The target is a putative response regulator receiver, a CheY-like protein from Rhizobium radiobacter. The site considered here spans two helices and nearby loops and strands, where nonpolar side chains lie among many aspartates.

Target sequence: MRNERHLPKKILIVEDEWLLASELARHVKGAGYEVVGPVPTTADAAERIDDDPPDAAILDVQLDGETTFSLAADLSVLGIPFFFLTGHTEKDYPQLEGRVILSKPAEVSQVLQTLANLVGDH

Starting minibinder, 77 residues: GIIALRRALRAKFGEAPLVAAMSYLRSRVVINPDGEPEIVLPDPPPSMSDGAREIVRELYRPLLRWLRRRAERRRRR

Co-folded model of the target and the binder:
Amino acid sequence: MRNERHLPKKILIVEDEWLLASELARHVKGAGYEVVGPVPTTADAAERIDDDPPDAAILDVQLDGETTFSLAADLSVLGIPFFFLTGHTEKDYPQLEGRVILSKPAEVSQVLQTLANLVGDH
Amino acid sequence: GIIALRRALRAKFGEAPLVAAMSYLRSRVVINPDGEPEIVLPDPPPSMSDGAREIVRELYRPLLRWLRRRAERRRRR
Repeated sequence: MRNERHLPKKILIVEDEWLLASELARHVKGAGYEVVGPVPTTADAAERIDDDPPDAAILDVQLDGETTFSLAADLSVLGIPFFFLTGHTEKDYPQLEGRVILSKPAEVSQVLQTLANLVGDH
Repeated sequence: GIIALRRALRAKFGEAPLVAAMSYLRSRVVINPDGEPEIVLPDPPPSMSDGAREIVRELYRPLLRWLRRRAERRRRR
């Protein structure tokens, strides 16, 4: 049986632009988190959530051919905190109203602070 | 998996019953003395719609399994 040491929080990243996804994953891992994915579609994200439940998620709003709003609703009802990292605003998508949003381009420090607030880390 | 089942139940019963059922189920989650998640299921409130009651019956075992998997993976990593 493993001891009860603190384990790294697991962060799901949903982003279809692979360079951005890879860089984001690298920074998130560098901050001491484990990364689930990154994955480019909501179907892939759903499989990861089922198989490797994350502690939080970072979502782009617009993927190739779909948005992540249905996935965000799923995360909400499962109690998985998340924020959007996107170039869009509430004017573009009313579904963003009341959500936690970071605008692209976002500084790494803003991303990490937002994650820390979501998962209860510093 | 749990997401596919939730989406099917949303399609069958609608968003409002799904939200009510999930809110109820989440409020009933406890951690037992062994550290494992359990869902404590007294009868749902009388105000809950028949659709939401059916969703509670369909979803509670898959949700509990998912919660236990999450807890187990945190211990094993």

All structures and outcomes here were computed, not measured. Each design made one or two swaps in the template, meaning the best binder so far. The first template was the starting sequence, which could not be placed reliably on the target.

## Design 1: V19A

The short version for V19A: likely no change in binding. The alanine, in binder helix 2, found no consistent partner, and the starting sequence remained the template.

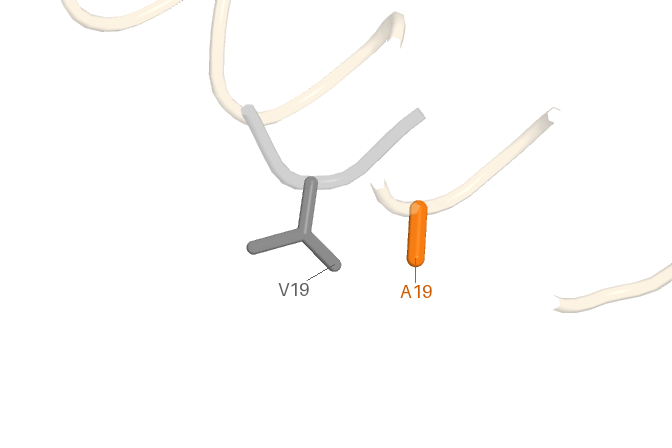
V19A, with the old side chain gray and the new orange; target residues, blue in close-ups, are too distant to appear here. These views use one predicted model apiece and draw its polar contacts as dashes; only those that persist from model to model count as bonds in the text.

## Design 2: I3L+R73L

The I3L+R73L variant was a stronger predicted binder and became the template. A defined pose emerged: L3 in helix 1 nestled against target A46, I49, D50, D74 and L78, its backbone hydrogen-bonding to D50, while L73 in helix 3 met target P53. Either nonpolar side chain could have helped.

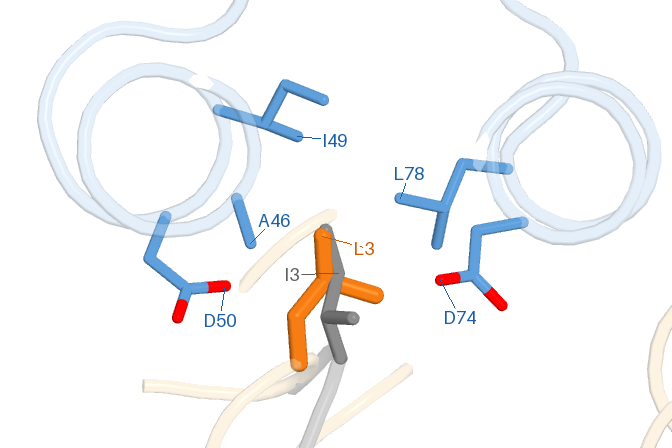
I3L with target A46, I49, D50, D74 and L78.

## Design 3: L3R+R26T

Had L3R+R26T been adopted, the target would likely have been held far more weakly. Binder L3 had filled a partly nonpolar patch, and R26 in helix 2 had touched target V77 and hydrogen-bonded to its backbone. No reliable pose remained, perhaps because arginine is costly to bury or threonine was too short.

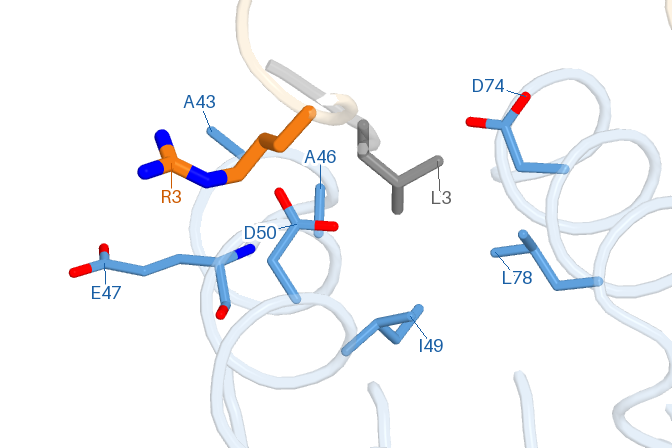
L3R with target A46, I49, D50, D74, L78 and neighbors.

## Design 4: L3N+R69Y

As for L3N+R69Y, the binder ended up with worse predicted binding, and the template stayed. The pose again became uncertain. Polar asparagine plausibly suited leucine's patch poorly, but the pair also removed binder R69, which had hydrogen-bonded from helix 3 to the backbone of target D51.

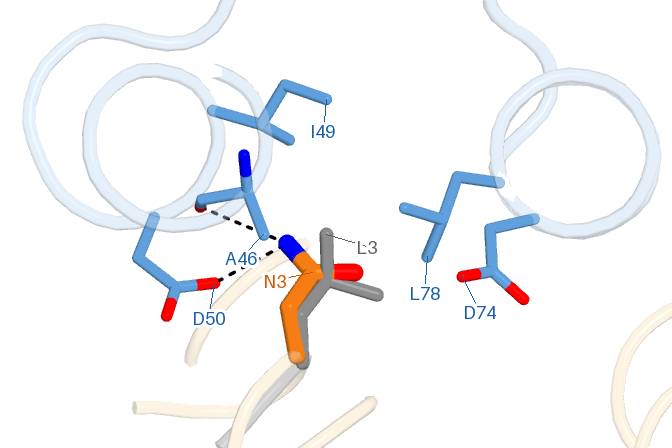
L3N with target A46, I49, D50, D74 and L78.

## Design 5: I2V+R6I

When I2V+R6I went into helix 1, predicted affinity rose sharply, making a new template. V2 kept the backbone hydrogen bond to target D50. Position 6 traded a salt bridge with target D74 for packing against target L78, and binder R7 took up the bridge. Adding nonpolar contact while preserving a charge pair may have outweighed the hydrogen bonds lost at binder A4 and R70.

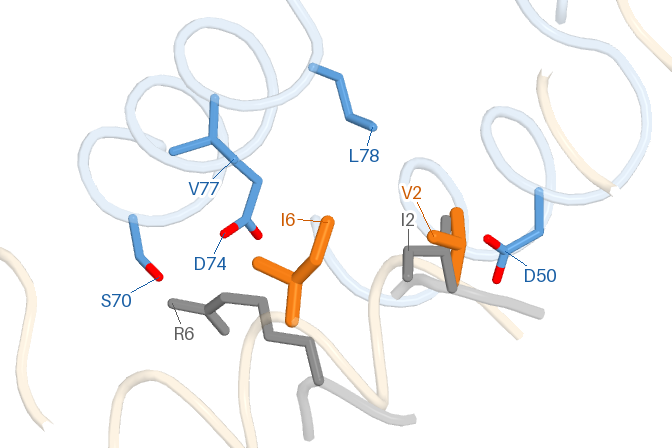
R6I and I2V with target D50, S70, D74, V77 and L78.

## Design 6: E15S+M22I

The short version for E15S+M22I: likely much worse binding, so neither was kept. In helix 2, E15 had only grazed target V77, and serine lost even that. M22 had spanned target V77 and L78, whereas the shorter, branched isoleucine reached only V77, possibly the greater loss.

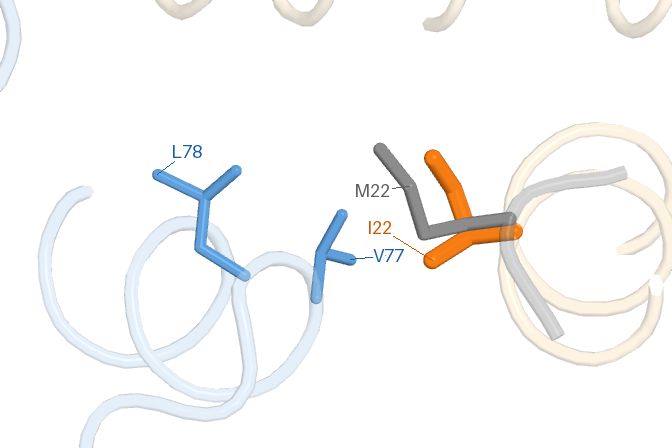
M22I with target V77 and L78.

## Design 7: L63T+R74L

The L63T+R74L variant was predicted to bind about like the template, which stayed. In helix 3, T63 lost a faint contact with target L78, and L74 exchanged a salt bridge to target D55 for packing against target L7. New bridges from binder R70 and R77 to target D55 and E34, respectively, may have compensated.

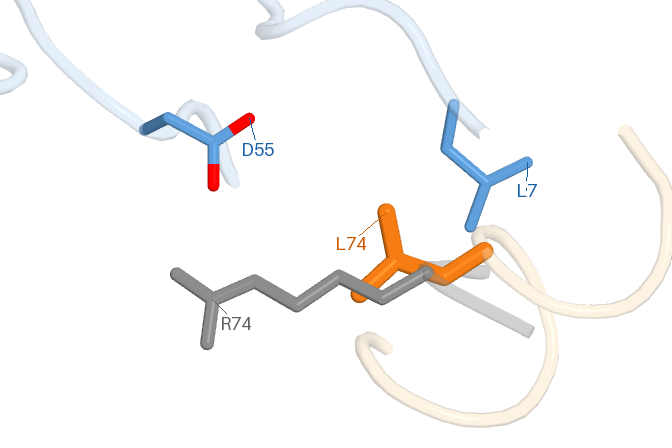
R74L with target L7 and D55.

## Design 8: G1K+I6H

Had G1K+I6H been adopted, the modelled hold on the target would have been far weaker. At the binder's tip, K1 formed a salt bridge with target D51 where glycine had brushed D50. H6 gave up target L78 to hydrogen-bond with target D74. The added polar contacts apparently could not replace nonpolar packing.

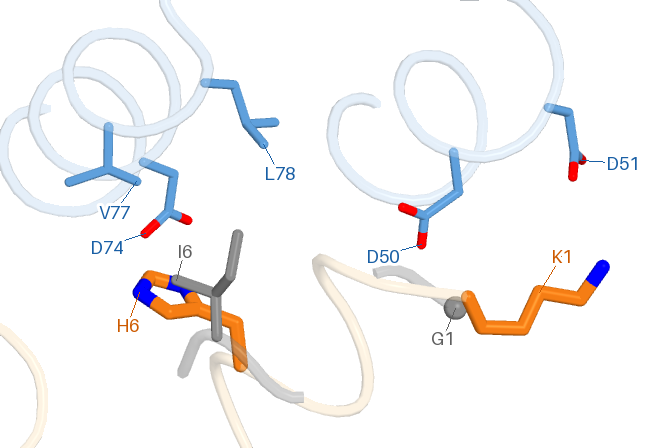
I6H and G1K with target D50, D51, D74, V77 and L78.

## Design 9: R10H+R69N

As for R10H+R69N, predicted binding ended up much worse, and both were dropped. H10 in helix 1 lost the salt bridge to target D74, and N69 lost the hydrogen bond to the backbone of target D51. Both replacements probably lacked arginine's reach.

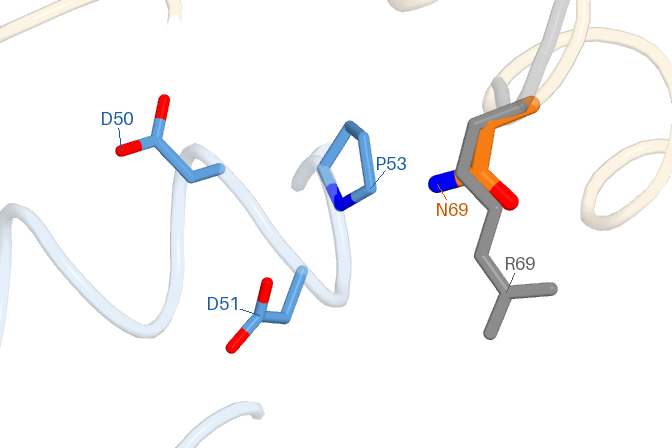
R69N with target D50, D51 and P53.

## Design 10: L18F+R26G

With L18F+R26G in helix 2, predicted affinity fell steeply, so the template stood. L18 had lightly touched target V77, and R26 had skimmed target S76 through G79; neither replacement kept a steady contact. Such small losses hardly explain the drop, although glycine can destabilize a helix.

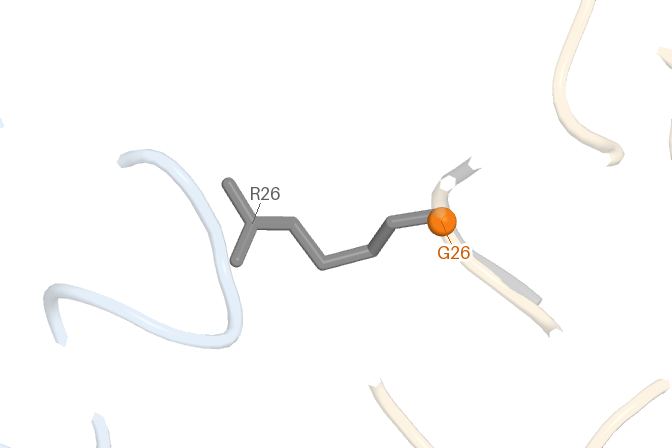
R26G, with the old binder laid onto the new pose and no target residue near enough to draw.

## Design 11: L63F

The short version for L63F: likely better binding, and a new template. Leucine had scarcely reached target L78 from helix 3, whereas phenylalanine rested against it. This lone swap earned the credit, probably because the larger ring filled a gap.

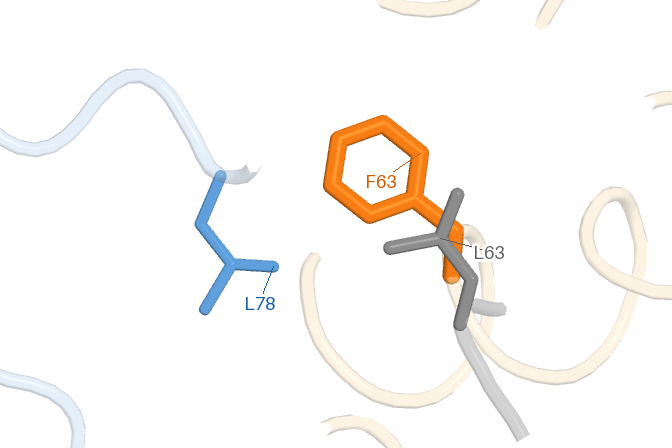
L63F with target L78.

## Design 12: R7M+R26S

The R7M+R26S variant was a far weaker predicted binder and was set aside. Neutral M7 could not keep the salt bridge to target D74. Short S26 lost both the hydrogen bond to target V77's backbone and the packing against G79. Binder I6 and L18 also slipped off V77, suggesting wider loosening.

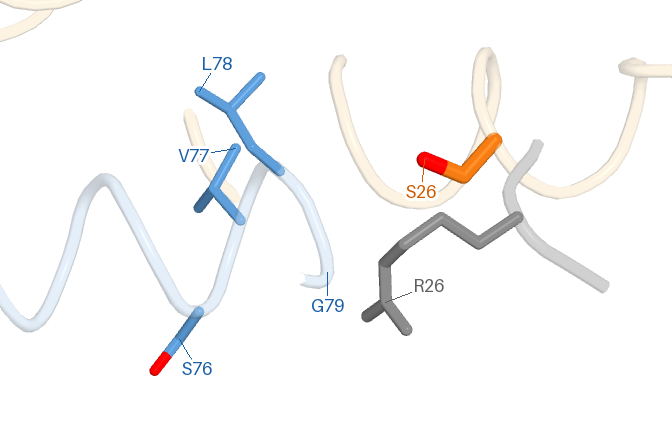
R26S with target S76, V77, L78 and G79.

## Design 13: L3I+R70K

With L3I+R70K, the target was expected to be held more tightly, and the pair entered the template. I3 kept leucine's contacts except target L78. K70 in helix 3 stayed against target P53 and added a salt bridge to D55. Binder R7 and W66 also gained packing against target D74 and D50, respectively, so the benefit may have had several sources.

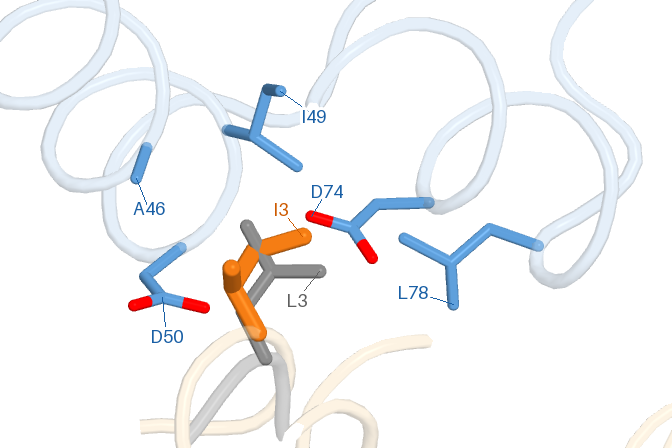
L3I with target A46, I49, D50, D74 and L78.

## Design 14: M22Y+R74H

As for M22Y+R74H, modelled binding ended up far worse, leaving the template unchanged. Y22 kept methionine's partners and added hydrogen bonds to the backbone of target V77, L78 and G79. However, H74 lost the salt bridge to target D55, binder R77 lost its bridge to target E34, and binder R26 left target G79. These losses seemingly outweighed the new bonds.

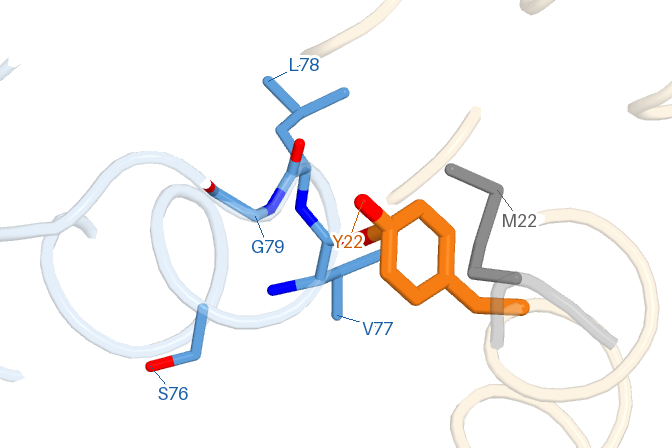
M22Y with target S76, V77, L78 and G79.

## Design 15: E15D+R77Q

When E15D+R77Q went in, predicted affinity held, and neither was retained. D15 lost only a glancing contact with target V77. At the binder's end, Q77 replaced a salt bridge to target E34 with a hydrogen bond but removed a positive charge near target K10, perhaps an even trade.

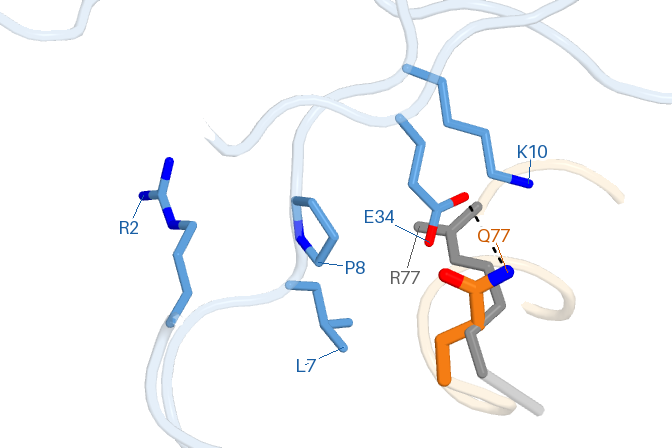
R77Q with target R2, L7, P8, K10 and E34.

## Design 16: I3E+R69F

Had I3E+R69F been adopted, the target would likely have been held much more loosely. E3 lost contact with target I49 and brought a negative charge beside target D74, a probable repulsion. F69 lay against target D51 and P53 but could not make arginine's hydrogen bond.

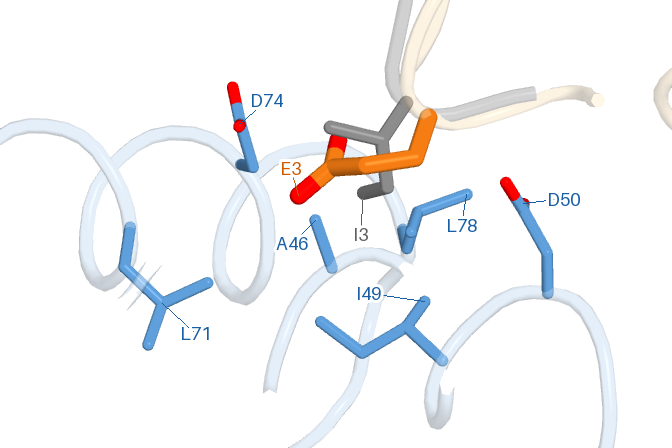
I3E with target A46, I49, D50, L71, D74 and L78.

## Design 17: N32D+R74D

The short version for N32D+R74D: likely better binding, so both joined the template. Binder position 32, in a strand, had no steady partner before or after. Binder D74 still touched target L7 but lost the salt bridge to D55. The contacts did not explain this gain.

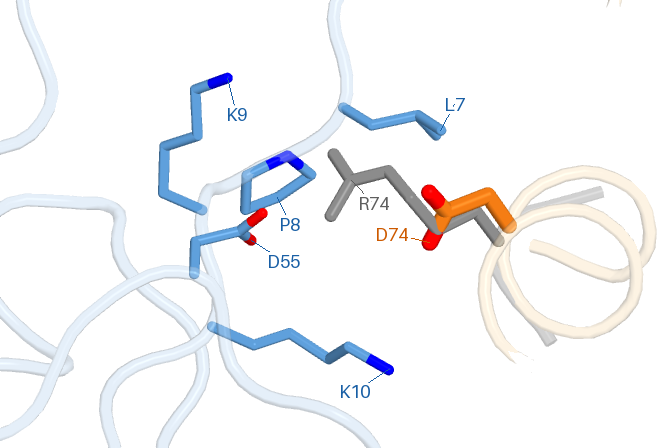
R74D with target L7, P8, K9, K10 and D55.

## Design 18: V2M

The V2M variant was about equal to the template in predicted binding and was not kept. Like valine, methionine touched target L78 and hydrogen-bonded through its backbone to target D50, so its extra length apparently added little.

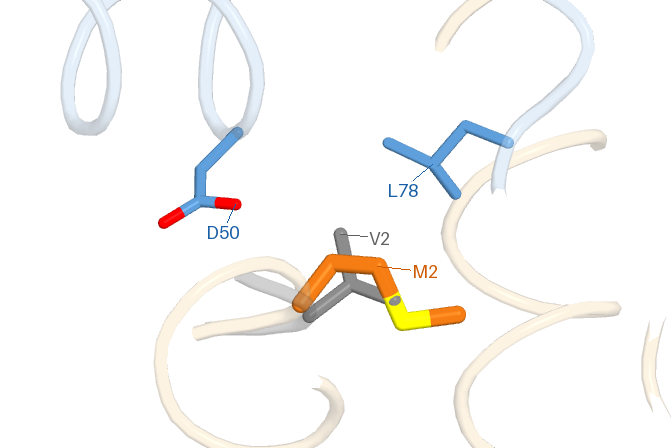
V2M with target D50 and L78.

## What the predictions favor

Design 17 was the best overall, with a confidently modelled interface and far better predicted binding than the start. It carried I2V+R6I+N32D+L63F+R70K+R73L+R74D, position 3 having returned to isoleucine.

Final sequence: GVIALIRALRAKFGEAPLVAAMSYLRSRVVIDPDGEPEIVLPDPPPSMSDGAREIVRELYRPFLRWLRRKAELDRRR

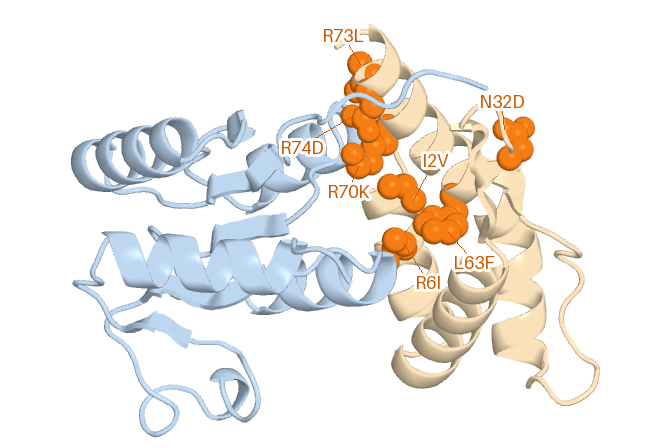
The final complex, with the target pale blue, the binder pale orange and side chains changed from the start as orange spheres.

The predictions favor a nonpolar center: isoleucine or leucine at binder position 3 against target A46 and I49, and binder V2, I6, L18, M22 and F63 around target V77 and L78. Of these, only F63 had its benefit isolated. Binder W66, never swapped, covered target D50, P53, L78 and I80.

Around that center, they favor long, positive side chains: binder R7 and R10 for target D74, binder K70 for target D55, and binder R26 and R69 for the target backbone at V77 and D51. Salt bridges from binder positions 74 and 77 appeared dispensable.

They disfavor polar or charged residues at binder position 3, histidine at 6, isoleucine or tyrosine at 22, and replacing the arginines at 7, 10, 26 and 69. Each of these warnings came from paired swaps, so the blame on any single position remains an inference.